Side-chain replacements in an antibody Fv directed at NADH-quinone oxidoreductase subunit C

A surface that mixes charged, amide and hydrophobic groups poses a double problem: a binder must cover the nonpolar side chains while compensating the polar ones for the water they lose. The site examined here, on NADH-quinone oxidoreductase subunit C from Ignisphaera, was such a surface. All structures and effects on binding were predicted by computation, and none was measured.

Target sequence, possibly a single domain: MKPNRDVYIVEAKNIREIMKNLKNIYEDNLYLATIVGVDKIKENLFELNYFIHIVPLGKTIVIKTYIPRNEPKIDTILDIFPGSYEAEAEIYDLLGIEFIGNNYLRRGFFVPADVVSQNIYPLRKDAQV

Starting Fv: VH: QVQLQQSGPGLVKPSGTLSLTCAVSGASISGSYQWSWVRQSPGRGLEWIGGIYYGEPPTYSPSLKSRVTMSVDQPKNQFSLHLTSVTAADTAVYYCARLSKGLAYWGQGTLVTVSS VL: DIQLTQSPSSLSVSVGDRVTITCRASQAIINLLAWYQQKPGKAPKLLLYAASNLASGVPSRFSGSGSGTDFTLTISSLQPEDFATYYCQHYLTLPFFGGGTKVEIK

Here is the predicted structure of the unmutated complex.
Amino acid sequence: MKPNRDVYIVEAKNIREIMKNLKNIYEDNLYLATIVGVDKIKENLFELNYFIHIVPLGKTIVIKTYIPRNEPKIDTILDIFPGSYEAEAEIYDLLGIEFIGNNYLRRGFFVPADVVSQNIYPLRKDAQV
Amino acid sequence: QVQLQQSGPGLVKPSGTLSLTCAVSGASISGSYQWSWVRQSPGRGLEWIGGIYYGEPPTYSPSLKSRVTMSVDQPKNQFSLHLTSVTAADTAVYYCARLSKGLAYWGQGTLVTVSS
Amino acid sequence: DIQLTQSPSSLSVSVGDRVTITCRASQAIINLLAWYQQKPGKAPKLLLYAASNLASGVPSRFSGSGSGTDFTLTISSLQPEDFATYYCQHYLTLPFFGGGTKVEIK
Repeated sequence: MKPNRDVYIVEAKNIREIMKNLKNIYEDNLYLATIVGVDKIKENLFELNYFIHIVPLGKTIVIKTYIPRNEPKIDTILDIFPGSYEAEAEIYDLLGIEFIGNNYLRRGFFVPADVVSQNIYPLRKDAQV
Repeated sequence: QVQLQQSGPGLVKPSGTLSLTCAVSGASISGSYQWSWVRQSPGRGLEWIGGIYYGEPPTYSPSLKSRVTMSVDQPKNQFSLHLTSVTAADTAVYYCARLSKGLAYWGQGTLVTVSS
Repeated sequence: DIQLTQSPSSLSVSVGDRVTITCRASQAIINLLAWYQQKPGKAPKLLLYAASNLASGVPSRFSGSGSGTDFTLTISSLQPEDFATYYCQHYLTLPFFGGGTKVEIK
């Protein structure tokens, strides 16, 4: 059975422009539900899935993008969708993906201090937990 | 009332640089809108050239990316287009516009002819 | 990149006709599609945004429908001022235009 969501694959460098375009069209009638990170270790990539609910359509869409696993950086969307704070912090803590421009990111929000001190990202498929 | 007023030369020599400026009144260039350039030639219809949000890197059409530069002059409330190495194929009417709910605001258009 | 294909490229019609123009996206674009009207020598004018929303000052004879990949602009009863070229544009990603549809007097 197919997922009941539309998925849109985009370039990571364009993530802020896409989010700003969505916000300009729908204004306060949309919100970021969450961001889900996935370790695509075989492809040497991280996958990011931005779940956005569009109220007038009654629909959640997924903006999907990929970043190099060896350069796990993407621009923050915190200033566009303030509700992204916890999702970006969680992904940073669990996968080590850095959201550039999010000055509130700190490790240890979701993992114990000993895991942080060992530089372990628990959701990475090569993590030694 | 938001208005976009274009300026720049209408004649450019081959291999030269096309330079246009769009002055914005009735809104701040630093607002959360994409400031865009669009062109139109008889054989191509409307072609999006690129767009810029204030404080962000510009985004360009892949077909023009190697030759195009856009910038914002916030103190003057203006944004600009530069297209290098022009040929006769770049002869077109050039428009600036603002993207929000579609391109609702357009400049008056500038015919730029590339001719020796 | 998401490409837009408009059809037809031109049509000859009479005042009072119902006119239907289509725009097809190479990938789904939700409802993030705009329609523009352009008359010779003038800047394009926004008619519809988000597939079906009329822009300010646009007569109700214009309507839009569609989501995903297939979109339609309809003029319910063509008026003399409606002879023009019509363009679609998506703005999910890079905001490319369709090729245009010229509506001419028969």

Numbering runs sequentially along each chain. Antibody residues are marked heavy or light, and unmarked residues belong to the target. The starting heavy chain faced the polar helical residues Arg16, Glu17, Lys20, Asn21 and Asn24, along with Glu27 in a loop. The light chain covered Ile25, Tyr26 and Leu57 and the strand residues Tyr8, Ile54 and Ile61. Each mutant was made from, and compared with, the best design so far, termed the template.

1. The first mutant combined light I30N + light L92F. Light Ile30, in CDR-L1, had packed against Tyr8, Ile54 and Ile61, and light Leu92, in CDR-L3, against Tyr8. The pair was expected to leave affinity about unchanged and was not retained. Light Asn30 hydrogen-bonded to Tyr8 and Lys59 and touched Leu57, while light Phe92 covered Tyr8, Leu22, Ile61 and Ile63. Packing gained at one position may have offset packing lost at the other.

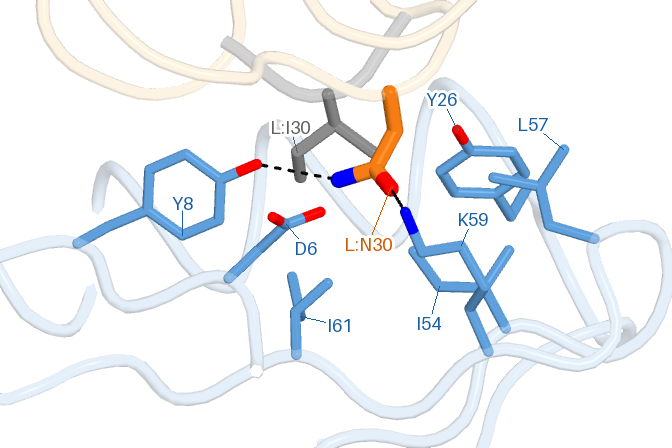
Light I30N near Tyr8, Leu57 and Lys59, with the old side chain in gray, the new one in orange and target residues in blue. Dashes in these pictures mark polar contacts in a single prediction; only those that persist from model to model count as bonds in the text.

2. Light I30F placed an aromatic ring where isoleucine had met Tyr8, Ile54 and Ile61. This replacement was expected to enhance affinity, and the mutant became the template. The phenylalanine kept all three partners and added Leu22 and Leu57, suggesting that its broad face covered the hydrophobic patch more completely. Elsewhere, light Gln27 gained a hydrogen bond to the Ile9 backbone, while heavy Tyr53 and heavy Thr59 lost theirs to Asn24 and Glu17, respectively.

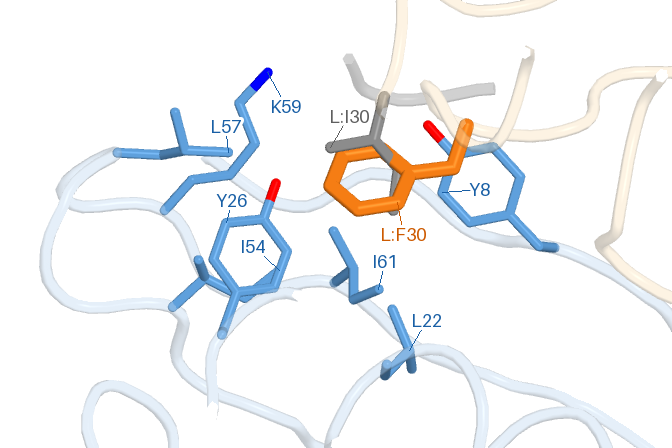
Light I30F among Tyr8, Leu22, Ile54, Leu57 and Ile61.

3. Light F30L exchanged that ring, and its contacts with Tyr8, Leu22, Ile54, Leu57 and Ile61, for a branched aliphatic group. Affinity was expected to fall, so the template stood. Leucine reached only Leu57 and Ile61, and the bond from light Gln27 disappeared. Hydrophobic character alone was evidently insufficient, and the side chain's shape and reach probably mattered.

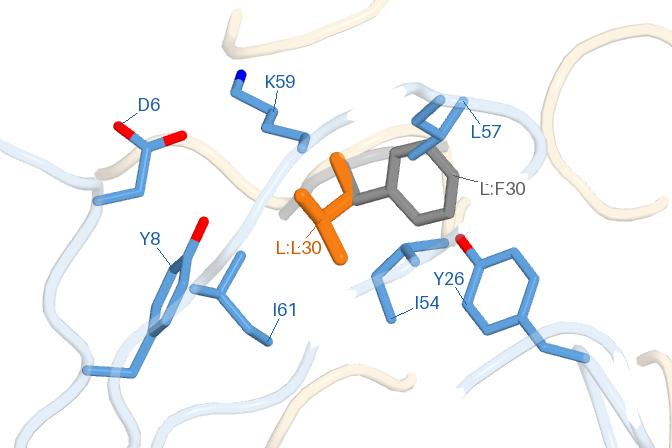
Light F30L near Tyr8, Leu57 and Ile61, with the old binder superimposed on the new pose.

4. Light F30G + light L32I removed the same ring from the hydrophobic patch and altered a CDR-L1 neighbor that had rested on Leu22. No appreciable change in affinity was expected, and the template was kept. The Fv shifted on the target: the backbone of light Gly30 hydrogen-bonded to Asp6, and light Ile32 lay against Ile25 and Tyr26. This rearrangement may have compensated for the missing ring, which was therefore not indispensable in every context.

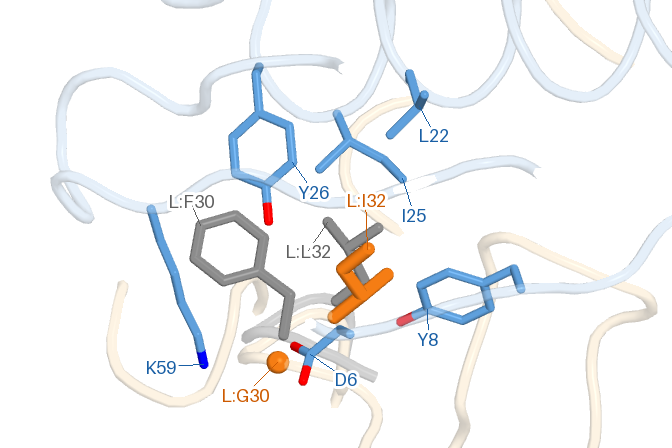
Light F30G + light L32I near Asp6, Leu22, Ile25 and Tyr26, with the old binder superimposed on the new pose.

5. Heavy S100L + light N31F made two small polar residues larger and hydrophobic. Heavy Ser100, in CDR-H3, had only grazed Asn24 and Ile25, whereas light Asn31, in CDR-L1, had hydrogen-bonded to Tyr26. The combination was expected to reduce affinity sharply and was rejected. No reliable binding arrangement emerged, so new contacts could not be assigned. Crowding or the loss of the hydrogen bond could have been responsible, but neither replacement was examined alone.

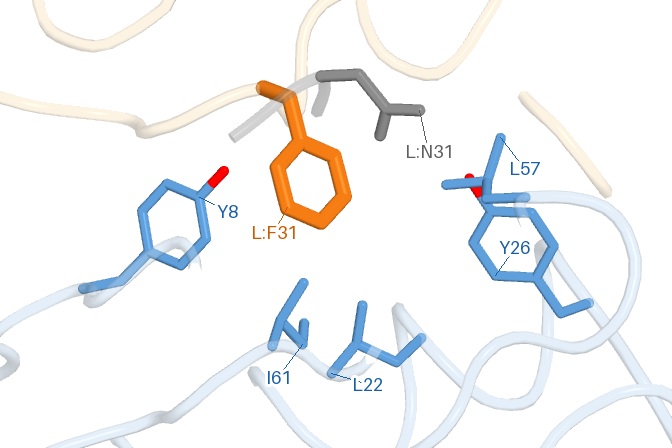
Light N31F near Tyr26, Leu22 and Leu57.

6. In heavy Y33M, a flexible thioether replaced the CDR-H1 tyrosine that had packed against Asn24. The mutant was expected to bind about as well as the template and was set aside. Methionine made only marginal contact with Asn24, while light Thr93 came to rest on Ile18. The tyrosine's packing seemed to contribute little.

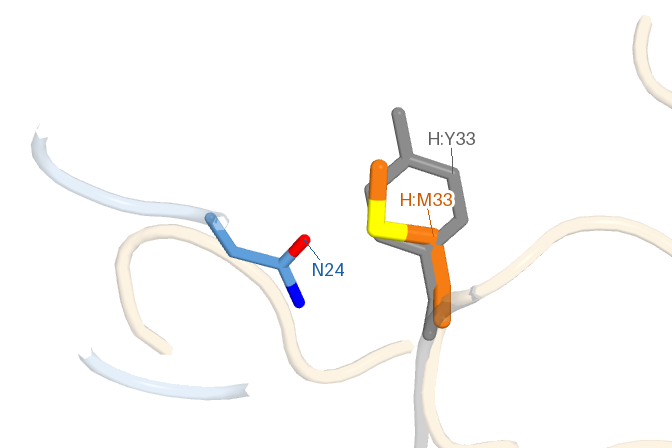
Heavy Y33M beside Asn24.

7. Light P95Y substituted a CDR-L3 proline that had scarcely reached Glu17. The expected effect on affinity was neutral, and proline was retained. Despite its size, the tyrosine merely brushed Asn21, and contacts elsewhere were both gained and lost. The added ring apparently found little surface to cover.

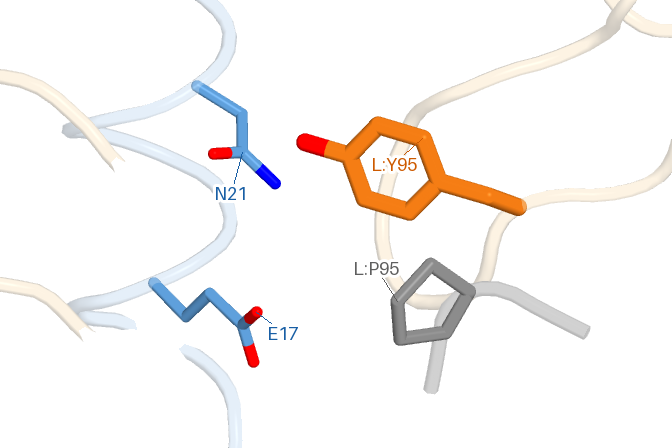
Light P95Y near Glu17 and Asn21.

8. Light Y49H altered a framework residue that had made no persistent contact with the target. It was expected to reduce affinity greatly, and the template remained. Histidine likewise formed no steady contact, but the adjacent light Ala50 lost its packing on Ile25. The contacts did not account for so large an effect, although the tyrosine may have supported the neighboring binding loops.

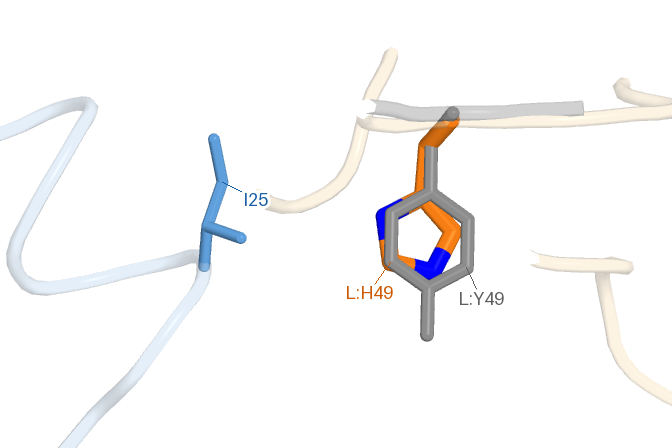
Light Y49H, shown with Ile25.

9. Heavy Y53E introduced a carboxylate into CDR-H2, where tyrosine had lain against Lys20 and hydrogen-bonded to Asn21. A reduction in affinity was expected, and the mutant was discarded. Glutamate kept the packing on Lys20 and added a salt bridge to it, but lost the bond to Asn21. Hydrogen bonds from heavy Ser32 to Asn24 and from heavy Gln34 to Glu17 also vanished. The new ion pair probably could not repay these losses.

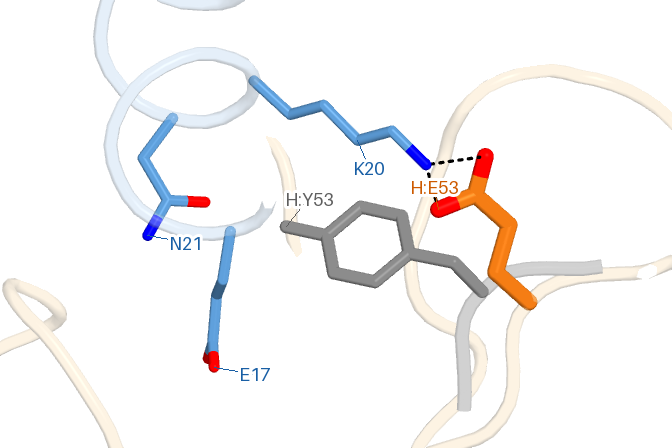
Heavy Y53E near Glu17, Lys20 and Asn21.

10. Heavy E56D shortened, by one methylene group, the CDR-H2 acid that had formed salt bridges with Arg16 and Lys20. The replacement was expected to enhance affinity and was carried into the template alongside light I30F. Aspartate preserved both bridges and also packed against Arg16. Heavy Tyr53 and heavy Thr59 recovered their hydrogen bonds to Asn24 and Glu17, although a few other contacts lapsed. The shorter, less flexible side chain may have seated this loop better on the helix.

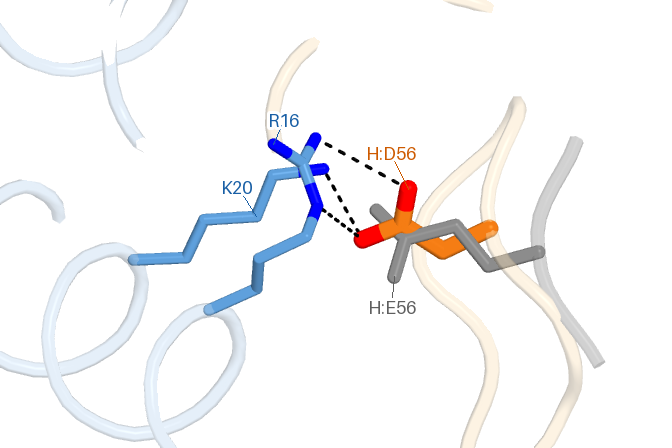
Heavy E56D facing Arg16 and Lys20.

11. Heavy Y53L replaced a tyrosine that now packed on Glu17 and Lys20 and hydrogen-bonded to Asn24 and to both the side chain and backbone of Asn21. This mutant was expected to have reduced affinity and was not adopted. Leucine maintained the packing but could form none of those hydrogen bonds, and heavy Thr59 lost its bond to Glu17. Since glutamate had also forfeited Asn21, the tyrosine's value probably lay in combining packing with a well-placed hydroxyl.

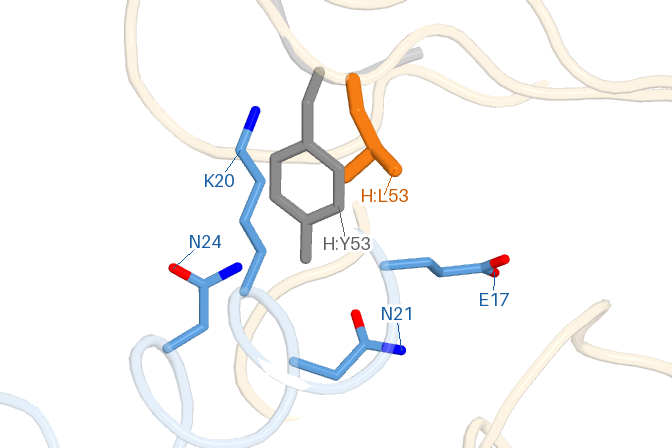
Heavy Y53L near Glu17, Lys20, Asn21 and Asn24.

12. Heavy T59Y + heavy K101S changed both ends of the polar interface. Heavy Thr59, in CDR-H2, had packed on and hydrogen-bonded to Glu17, while heavy Lys101, in CDR-H3, had lain along Ile25 and Glu27 and formed a salt bridge with the latter. Together the replacements were expected to reduce affinity severely, and both were dropped. Heavy Tyr59 touched Glu17 without a hydrogen bond, and heavy Ser101 made only glancing contact with Asn24 and Ile25. Each glutamate had lost a polar partner, though the cost could not be apportioned between them.

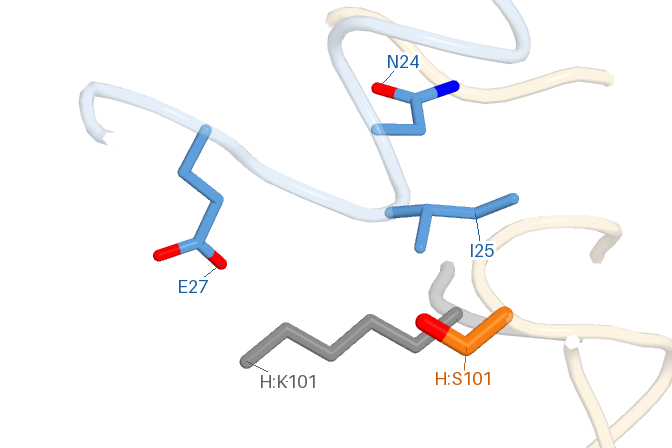
Heavy K101S near Asn24, Ile25 and Glu27.

13. Heavy Q34R placed a positive charge in CDR-H1, where glutamine had hydrogen-bonded to Glu17. Affinity was expected to stay much the same, so the template was unchanged. Arginine packed against Glu17 and formed a salt bridge with it. The cost of desolvating the charges may have cancelled any advantage over the neutral hydrogen bond.

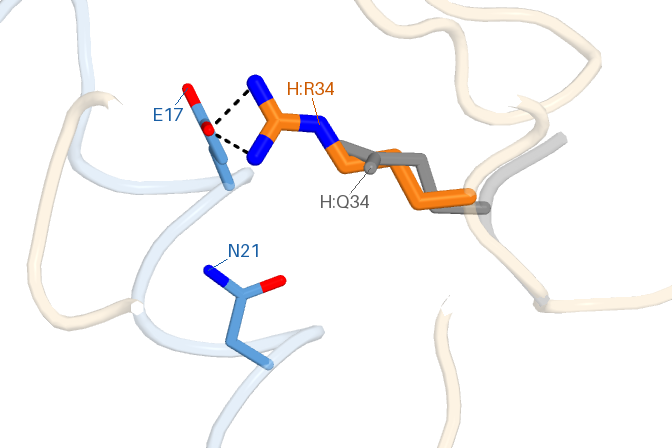
Heavy Q34R near Glu17 and Asn21.

14. Heavy Y33N + light T93G reduced the size of two peripheral residues. Heavy Tyr33 by now only skimmed Asn24, as light Thr93, in CDR-L3, did Asn21. The pair was expected to enhance affinity, and both replacements entered the template. The new residues also made little contact, heavy Asn33 with Asn24 and light Gly93 with Asn14 and Ile18. However, heavy Leu99 now packed on Asn24 and the backbone of heavy Lys101 hydrogen-bonded to it, while heavy Tyr53 released it. The benefit was probably indirect, perhaps through a closer approach of CDR-H3, and could not be credited to either replacement alone.

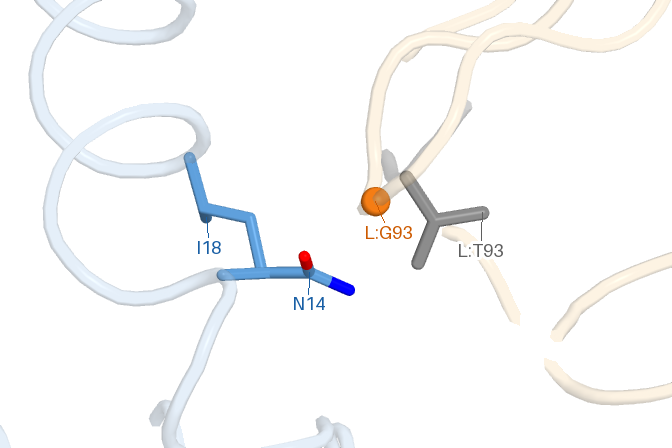
Light T93G near Asn14 and Ile18.

15. Heavy K101W put an indole in place of the lysine that packed on Ile25 and Glu27, paired with the charge of Glu27 and bonded to Asn24 through its backbone. A large reduction in affinity was expected, and lysine was kept. Tryptophan lay against Asn21 and Asn24 instead, without the salt bridge or backbone bond, and heavy Thr59 and heavy Leu99 lost interactions too. Like the serine-containing mutant, this one suggested a need for a long cationic side chain directed at Glu27.

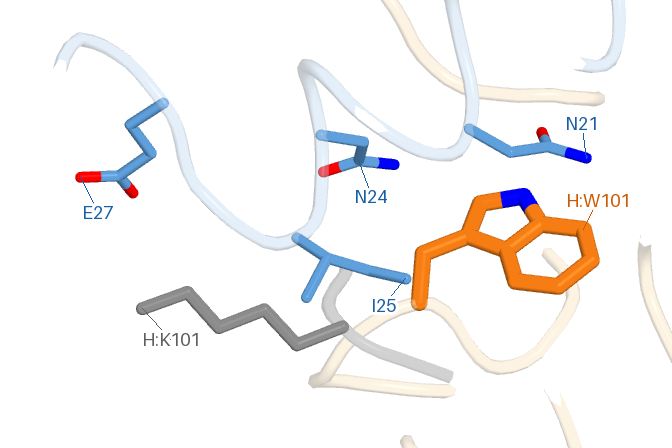
Heavy K101W near Asn21, Asn24, Ile25 and Glu27.

16. Heavy K101R exchanged the same lysine, with its contacts to Asn24, Ile25 and Glu27, for arginine. The expected affinity was comparable to that of the template, which was retained. Arginine preserved the backbone hydrogen bond, the packing on Ile25 and the salt bridge. Charge and reach thus appeared to matter more than the identity of the basic group.

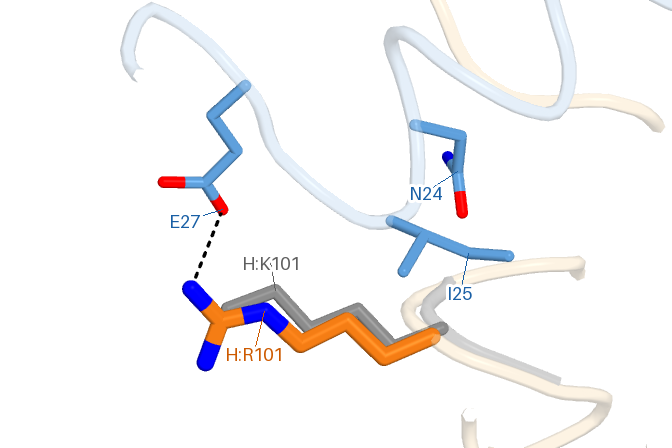
Heavy K101R near Asn24, Ile25 and Glu27.

The best design overall was the mutant of paragraph 14, which carried heavy Y33N + heavy E56D + light I30F + light T93G. Its interface was modelled with confidence, and it was expected to have much higher affinity than the starting Fv.

Final Fv: VH: QVQLQQSGPGLVKPSGTLSLTCAVSGASISGSNQWSWVRQSPGRGLEWIGGIYYGDPPTYSPSLKSRVTMSVDQPKNQFSLHLTSVTAADTAVYYCARLSKGLAYWGQGTLVTVSS VL: DIQLTQSPSSLSVSVGDRVTITCRASQAIFNLLAWYQQKPGKAPKLLLYAASNLASGVPSRFSGSGSGTDFTLTISSLQPEDFATYYCQHYLGLPFFGGGTKVEIK

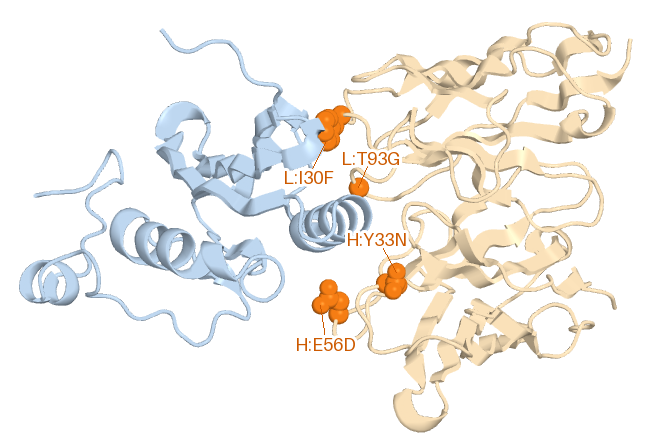
The final complex, with the target in pale blue, the binder in pale orange and the side chains that differ from the start as orange spheres.

Taken together, the predictions favored a binder that matched each part of the site separately. Phenylalanine at light position 30 covered the patch of Tyr8, Leu22, Ile54, Leu57 and Ile61 better than isoleucine or leucine, although a shifted pose with glycine there and isoleucine at light position 32 did about as well. On the polar face, they favored a short acid at heavy position 56 for Arg16 and Lys20, tyrosine at heavy position 53 for Lys20 and Asn21, and lysine or arginine at heavy position 101 for Ile25 and Glu27. Glu17 was served by hydrogen bonds from heavy Gln34 and heavy Thr59, with no predicted gain from a positive charge at the former. Smaller residues at heavy position 33 and light position 93 were favored as a pair. The predictions argued against removing the charge at heavy position 101, trading heavy Tyr53 for an acidic or aliphatic residue, placing bulky hydrophobes at heavy position 100 and light position 31 together, and replacing framework light Tyr49 with histidine.